Editing a nanobody against a NifU-like protein

The target is a NifU-like N terminal domain-containing protein from Desulfomicrobium.

Target sequence: MSLSLEDLELRAFDPPHLGMPGWACQAGRWEDCGRFVEIFVAVRDGRIIDVGFLTNIPGDGLVCASAYCDEVLQKTVEEAQALREQDILALFPSPKREDAALQDILRICVDAGVRSITACSPEP

Starting nanobody, numbered sequentially along the chain: QVQLQESGGGLVQPGGSLRLSCAASGTGSLPLFAGWYRQAPGKERELVASIMVEDQTRYAESVEGRFTISRDNVKNTLYLQMNSLKPEDTAMYYCRDYIRNSWGQGTQVTVSS

Computed backbone of the complex, before any changes:
Amino acid sequence: MSLSLEDLELRAFDPPHLGMPGWACQAGRWEDCGRFVEIFVAVRDGRIIDVGFLTNIPGDGLVCASAYCDEVLQKTVEEAQALREQDILALFPSPKREDAALQDILRICVDAGVRSITACSPEP
Amino acid sequence: QVQLQESGGGLVQPGGSLRLSCAASGTGSLPLFAGWYRQAPGKERELVASIMVEDQTRYAESVEGRFTISRDNVKNTLYLQMNSLKPEDTAMYYCRDYIRNSWGQGTQVTVSS
């Protein structure tokens, strides 16, 4: 579902999924020069049943991490690991869809998310 | 689990002020990511203000300019200063620790003439 500019404003203020999920999750963390994104997933029977995030990147960091969490929630581990930043970016309206800085933040969120999923889904 | 306890609520006339406090037990330090929420009867809980690392703050439009979130790391306490209170601010106020995903029990604020 496409994101409206109004949805982006709401997510910049009170984003869905901010915080740790209500139970133990393995974090995936990206960090560079004092900026970070942490993604938490809870996996049951090969499916992501809960998600959460923390970040100190304001505005676009909150929006992107929230959108990432929306997109992986209820997916299988395989589906979530196949998700790319451009798949999420396509949900954004212009001019955000063309914003290289936002695309970079989405890449960071995906990277952190894959790290969390891998940590929460041990290989058979 | 960390337990959070709010205090400072009460009955106040419109235009008055209150300062809410939230103390954490069992840890010795306040969470880096915290916020204040409120819930009026029959309504959903809504975010009022949040504070992040480096004291980045955000406010609901309805309270901006009137409410101030802050924390005191020496006293290990989160605050919400509420000025120019309106009847619409009447609600149960809760603090939240985003890192531990925990909530306080709430403190009632009632603004009426």

All structures and binding effects described here are computed predictions, not measurements.

Design 1. The nanobody edits F33Y, Y98R and I99V increase predicted affinity, making this the current lead. In CDR1, Y33 gives up contact with target F36 but reaches L18 and hydrogen-bonds to the T55 backbone, as its added hydroxyl allows. In CDR3, R98 forms a salt bridge with target D14, while V99 rests against target M20 and takes over the backbone hydrogen bond to it from position 98. Any of these could contribute.

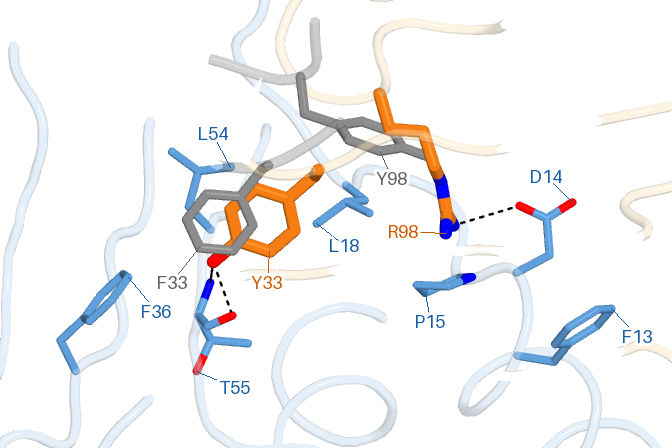
F33Y and Y98R near target D14, L18, L54 and T55, with old side chains gray, new ones orange and target residues blue. These views use one predicted model apiece and draw its polar contacts as dashes; only those that persist from model to model count as bonds in the text.

Design 2. Y33Q, R58V and R98Q rank far lower. No reliable complex emerges, so the old contacts are the only guide. The edits remove the ring lying on target L18, L54 and T55, the CDR2 arginine bonded to the backbone of target A12, and the charge paired with target D14.

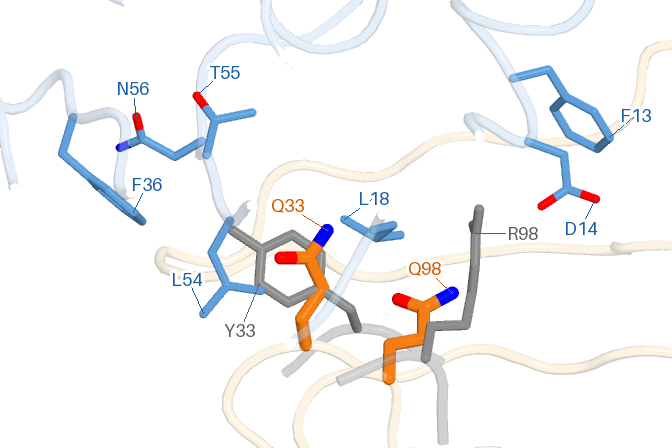
Y33Q and R98Q beside target D14, L18 and T55.

Design 3. Y33Q, Q56L and R58I are strongly disfavored by the calculation. The binding geometry becomes uncertain. Leucine and isoleucine might suit their nonpolar target neighbors, P58 and F13, so the repeated loss of the Y33 ring is a plausible cause.

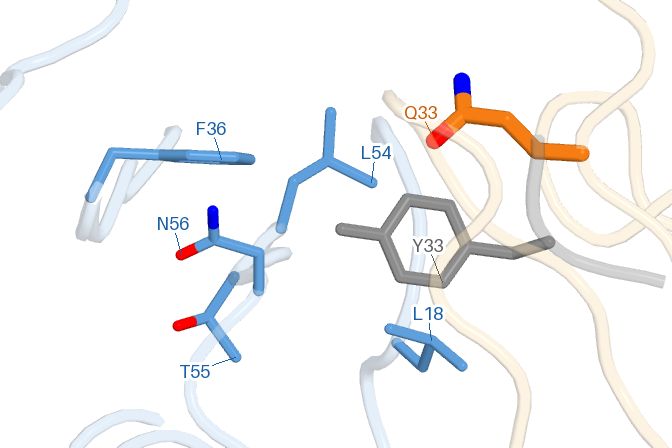
Y33Q beside target L18, L54 and T55.

Design 4. With Y33H and V99Y, predicted affinity decreases sharply. The nanobody cannot be placed with confidence. Histidine offers target L18 and L54 a smaller, more polar ring, and tyrosine may be too bulky where V99 meets target M20.

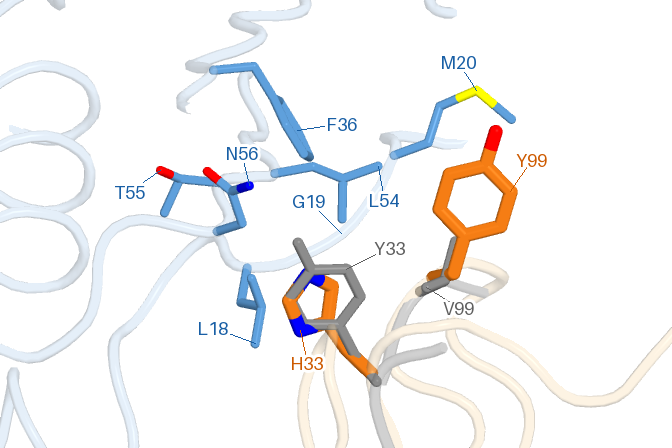
Y33H and V99Y near target L18, M20 and L54.

Design 5. S50D, R58S and R98Y score far below the current lead. There is no dependable structure to inspect. Removing two arginines and adding an aspartate makes the binder more negative, which may be unwelcome near target F13 and the acidic D14.

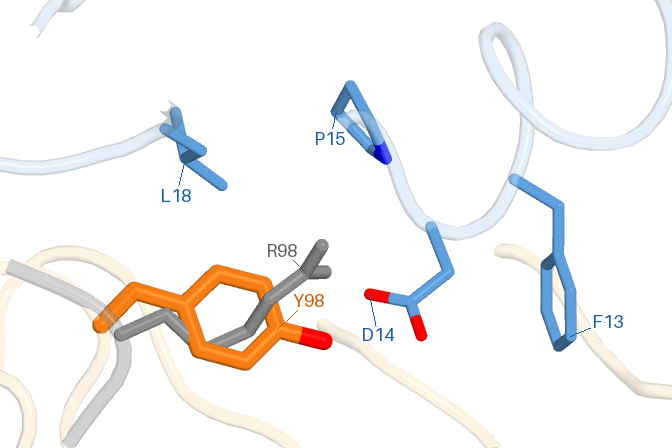
R98Y laid onto the earlier design's pose, near target D14 and L18.

Design 6. V53S, R98A and V99L are predicted to be very damaging. How this variant would sit is unclear. Serine offers less surface to target N56, alanine cannot pair with target D14, and leucine changes the shape presented to target M20.

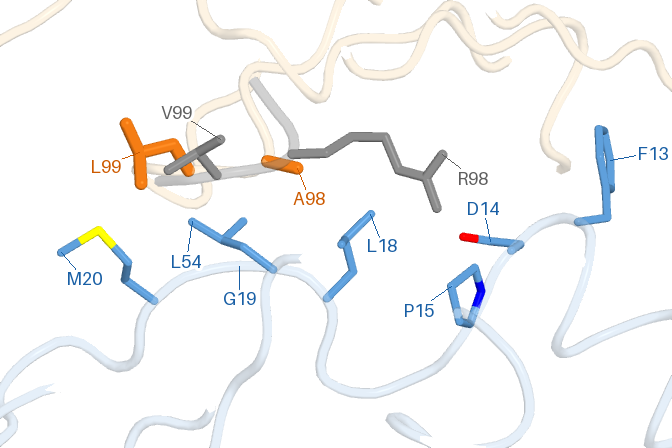
R98A and V99L laid onto the earlier design's pose, near target D14, L18 and M20.

Design 7. S50N and Y59F rank lower. In CDR2, N50 gains a hydrogen bond to the backbone of target F13, a residue that position 59 still only grazes. Meanwhile, the binder's framework residue Y37 loses its hydrogen bond to target D14, so the new bond may come at the price of a more useful one.

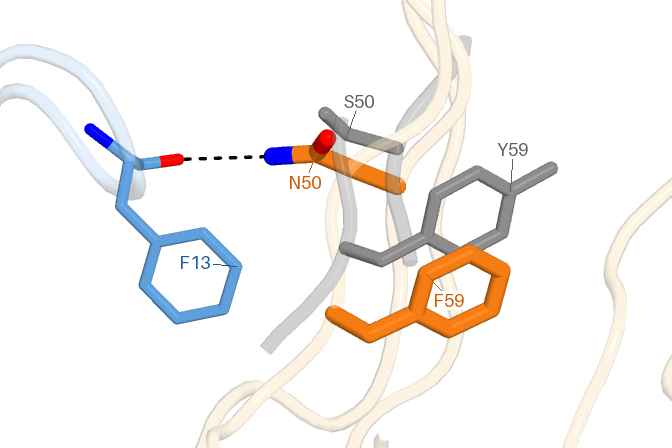
S50N and Y59F around target F13.

Design 8. V53I, Q56Y and R58L are favored by the calculation and enter the current lead. I53 keeps its contact with target N56 and extends to F36, while Y56 takes glutamine's place against target P58. L58 stays on target F13 but gives up the hydrogen bond to A12. Together, these suggest that nonpolar packing suits CDR2 and that the A12 bond is dispensable.

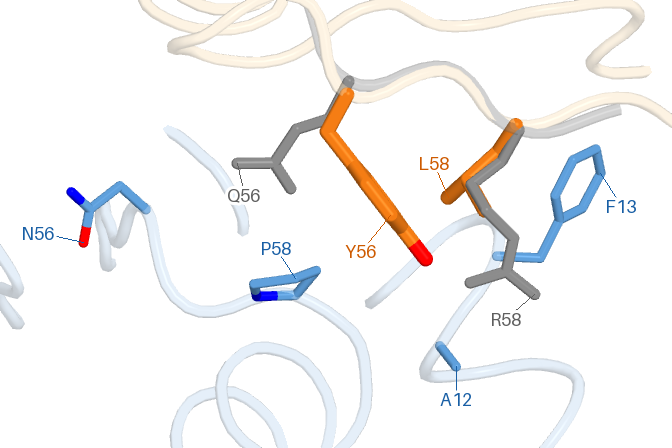
R58L and Q56Y beside target A12, F13, N56 and P58.

Design 9. L30S, E54G and R100S decrease predicted affinity. Of the original residues, only E54 even brushes the target, at N56, and no replacement makes a lasting contact. Binder M52 and R98 gain contacts with target N56 and P15, respectively, so the interface does not explain the decline.

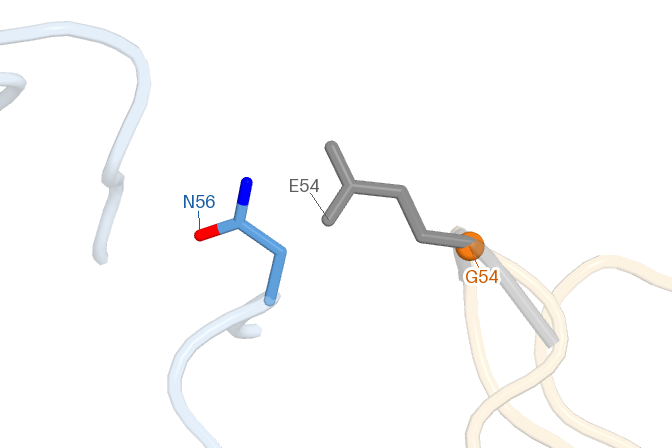
E54G near target N56.

Design 10. L32P, Y33R and R98E rank far below the current lead. No convincing binding mode is found. Arginine brings charge to the target's L18 and L54 patch, glutamate would be expected to repel target D14, and proline may distort CDR1 from a position with no stable contact.

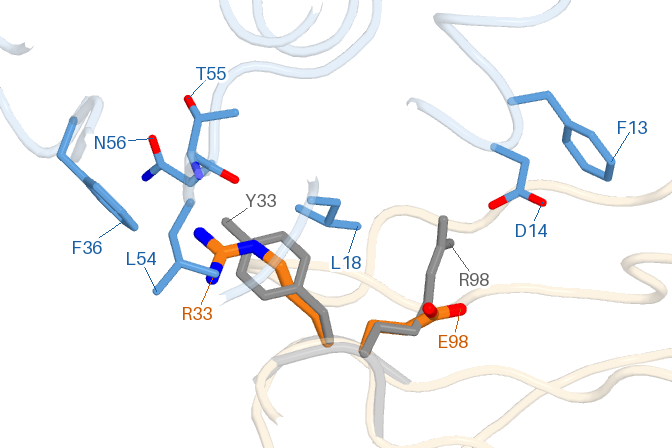
Y33R and R98E laid onto the earlier design's pose, near target D14, L18 and L54.

Design 11. The calculation strongly disfavors M52V, Y59L and R96Y. The complex is left unresolved. Valine may be too short to reach target L62 as M52 does. Y59 and R96 only skim target F13 and D14, though they could help shape the binder's loops.

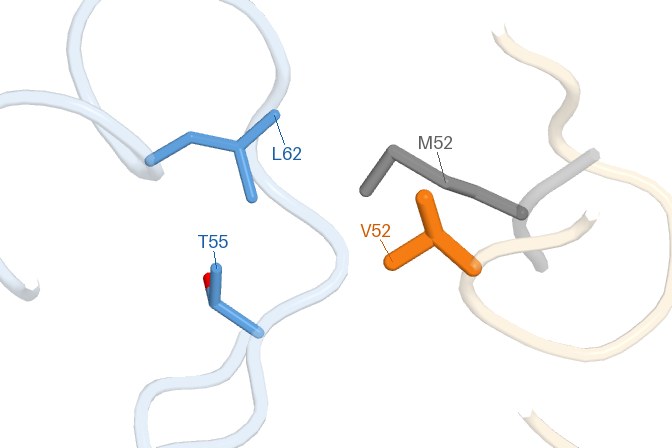
M52V near target T55 and L62.

Design 12. I53M and L58F score below the current lead. F58 touches target L62 as well as F13, and binder M52 picks up target N56 and P58, but M53 loses target F36. The fit of the branched side chains may matter more than the added contacts.

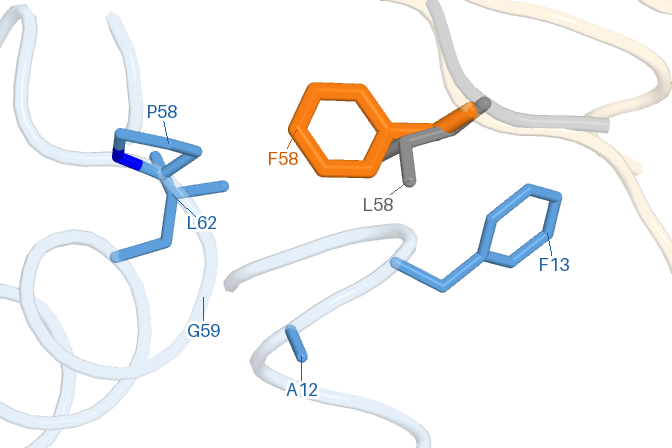
L58F beside target F13, P58 and L62.

Design 13. P31L and E54G are predicted to be advantageous, and both are carried forward. Neither new residue steadily touches the target, and E54's faint contact with target N56 disappears. Altered loop flexibility is a possibility, but the contacts offer no explanation.

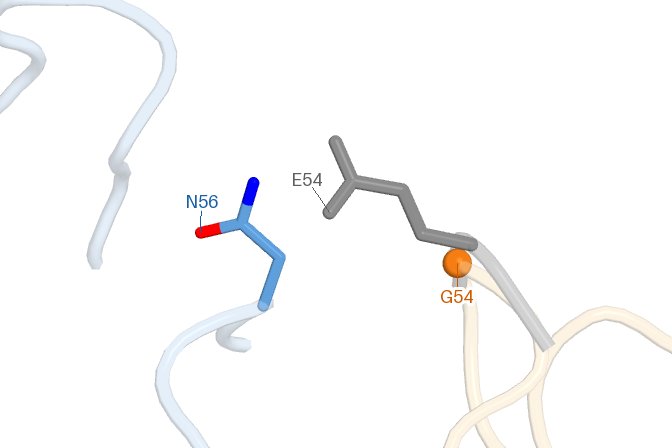
E54G beside target N56.

Design 14. Y33L, R98L and V99D cause a large decrease in predicted affinity. The binder's placement becomes unreliable. Leucine side chains cannot reproduce Y33's hydrogen bond to target T55 or R98's polar links to target D14 and P15, and aspartate puts a charge beside the target's nonpolar M20.

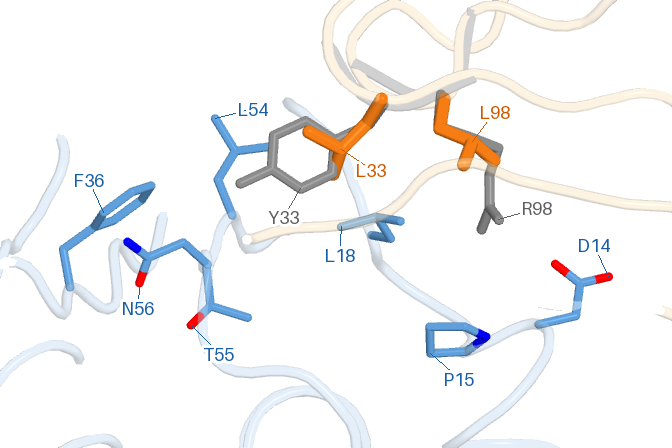
Y33L and R98L laid onto the earlier design's pose, near target D14, P15, L18 and T55.

Design 15. M52N, Y56L and Y59S rank much lower. No trustworthy complex results. In the current lead, M52 spans target N56, P58 and L62, and Y56 also leans on P58. Shrinking both, along with the peripheral Y59, plausibly erodes CDR2's packing surface.

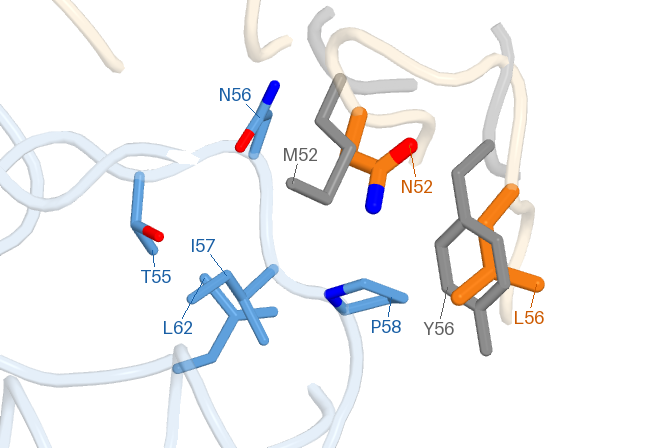
M52N and Y56L near target N56, P58 and L62.

Design 16. L30S and R98Y score above the current lead, and this design replaces it. Y98 keeps the contact with target L18 but loses the salt bridge to D14 and the hydrogen bond to P15. Position 30 has no steady target contact before or after. The gain is not explained, but position 98 evidently needs no charge here, which cautions against blaming R98Y alone for design 5.

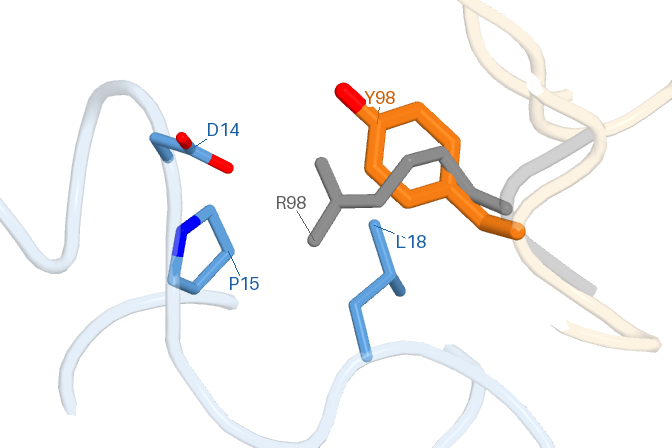
R98Y beside target D14, P15 and L18.

Design 17. Y33H, Y59Q and Y98F are predicted to be highly damaging. H33 holds on to target L18 but loses L54 and T55, including the hydrogen bond. The nanobody shifts, and its Y37 no longer lies against target D14. F98 still meets target L18 and Q59 still grazes target F13, so position 33 is the likeliest cause.

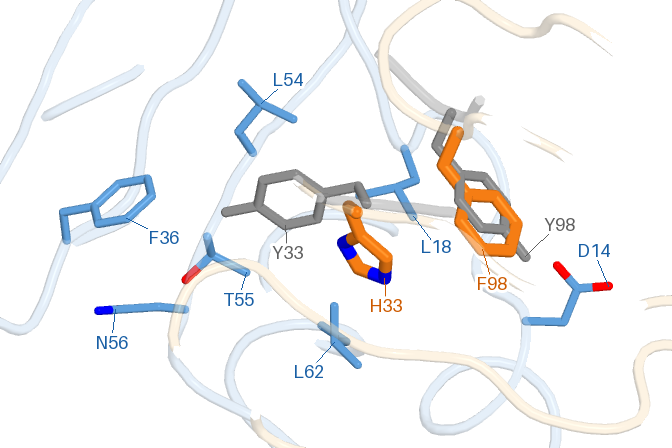
Y33H and Y98F near target D14, L18, L54 and T55.

Design 18. Y33N and Y98F score far below the current lead. The binding arrangement is uncertain. Phenylalanine preserves a ring for target L18, whereas asparagine is probably too short and polar to span target L18, L54 and T55. A cost from losing the Y98 hydroxyl cannot be excluded.

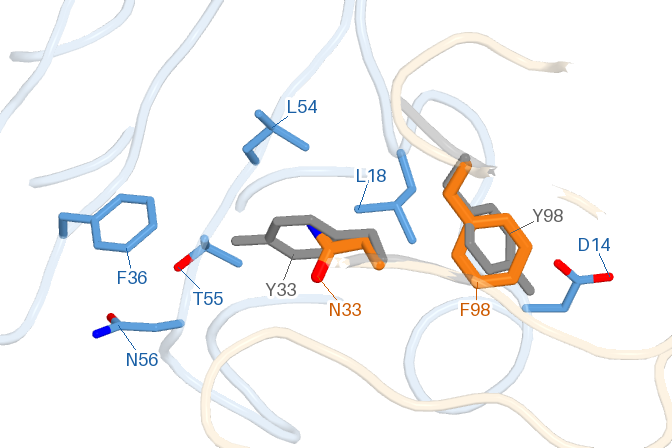
Y33N and Y98F laid onto the earlier design's pose, near target L18, L54 and T55.

Design 16 is the best overall and ranks far higher than the start. It carries L30S, P31L, F33Y, V53I, E54G, Q56Y, R58L and I99V, with position 98 back at its original tyrosine, and its interface is predicted with confidence.

Final sequence: QVQLQESGGGLVQPGGSLRLSCAASGTGSSLLYAGWYRQAPGKERELVASIMIGDYTLYAESVEGRFTISRDNVKNTLYLQMNSLKPEDTAMYYCRDYVRNSWGQGTQVTVSS

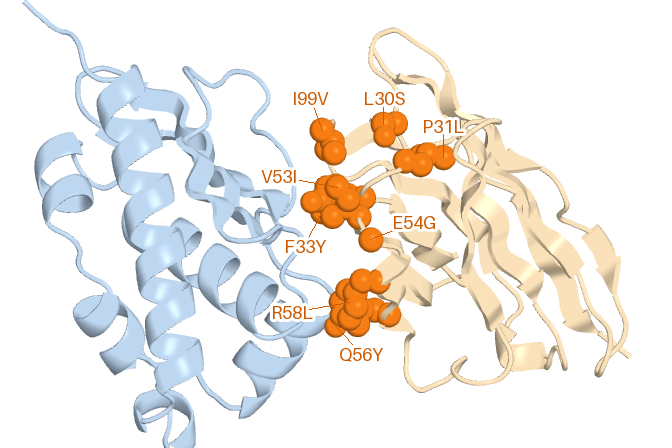
The final complex, with the target pale blue, the binder pale orange and side chains that differ from the start as orange spheres.

Against this target, the predictions favor aromatic and nonpolar packing supported by hydrogen bonds. The clearest preference is for tyrosine at binder position 33, covering target L18 and L54 and bonding to the T55 backbone. Every design that replaces it, whether with glutamine, histidine, arginine, leucine or asparagine, ranks far lower, although each also carries other edits.

In CDR2, the predictions favor a long methionine at 52 for target L18 and L62, a branched isoleucine at 53 for F36 and N56, an aromatic tyrosine at 56 for P58, and leucine at 58 for F13. In CDR3, they favor a large side chain at 98, tyrosine or arginine, against target L18, and a compact valine at 99 whose backbone bonds to target M20. The binder's framework contributes too, with Y37 on target D14 and L47 on target F13 and D14.

The combinations to avoid, by these predictions, are those that remove Y33, shorten M52, or put an acidic residue at binder position 50, 98 or 99. An extra hydrogen bond or a larger side chain does not by itself promise higher predicted affinity.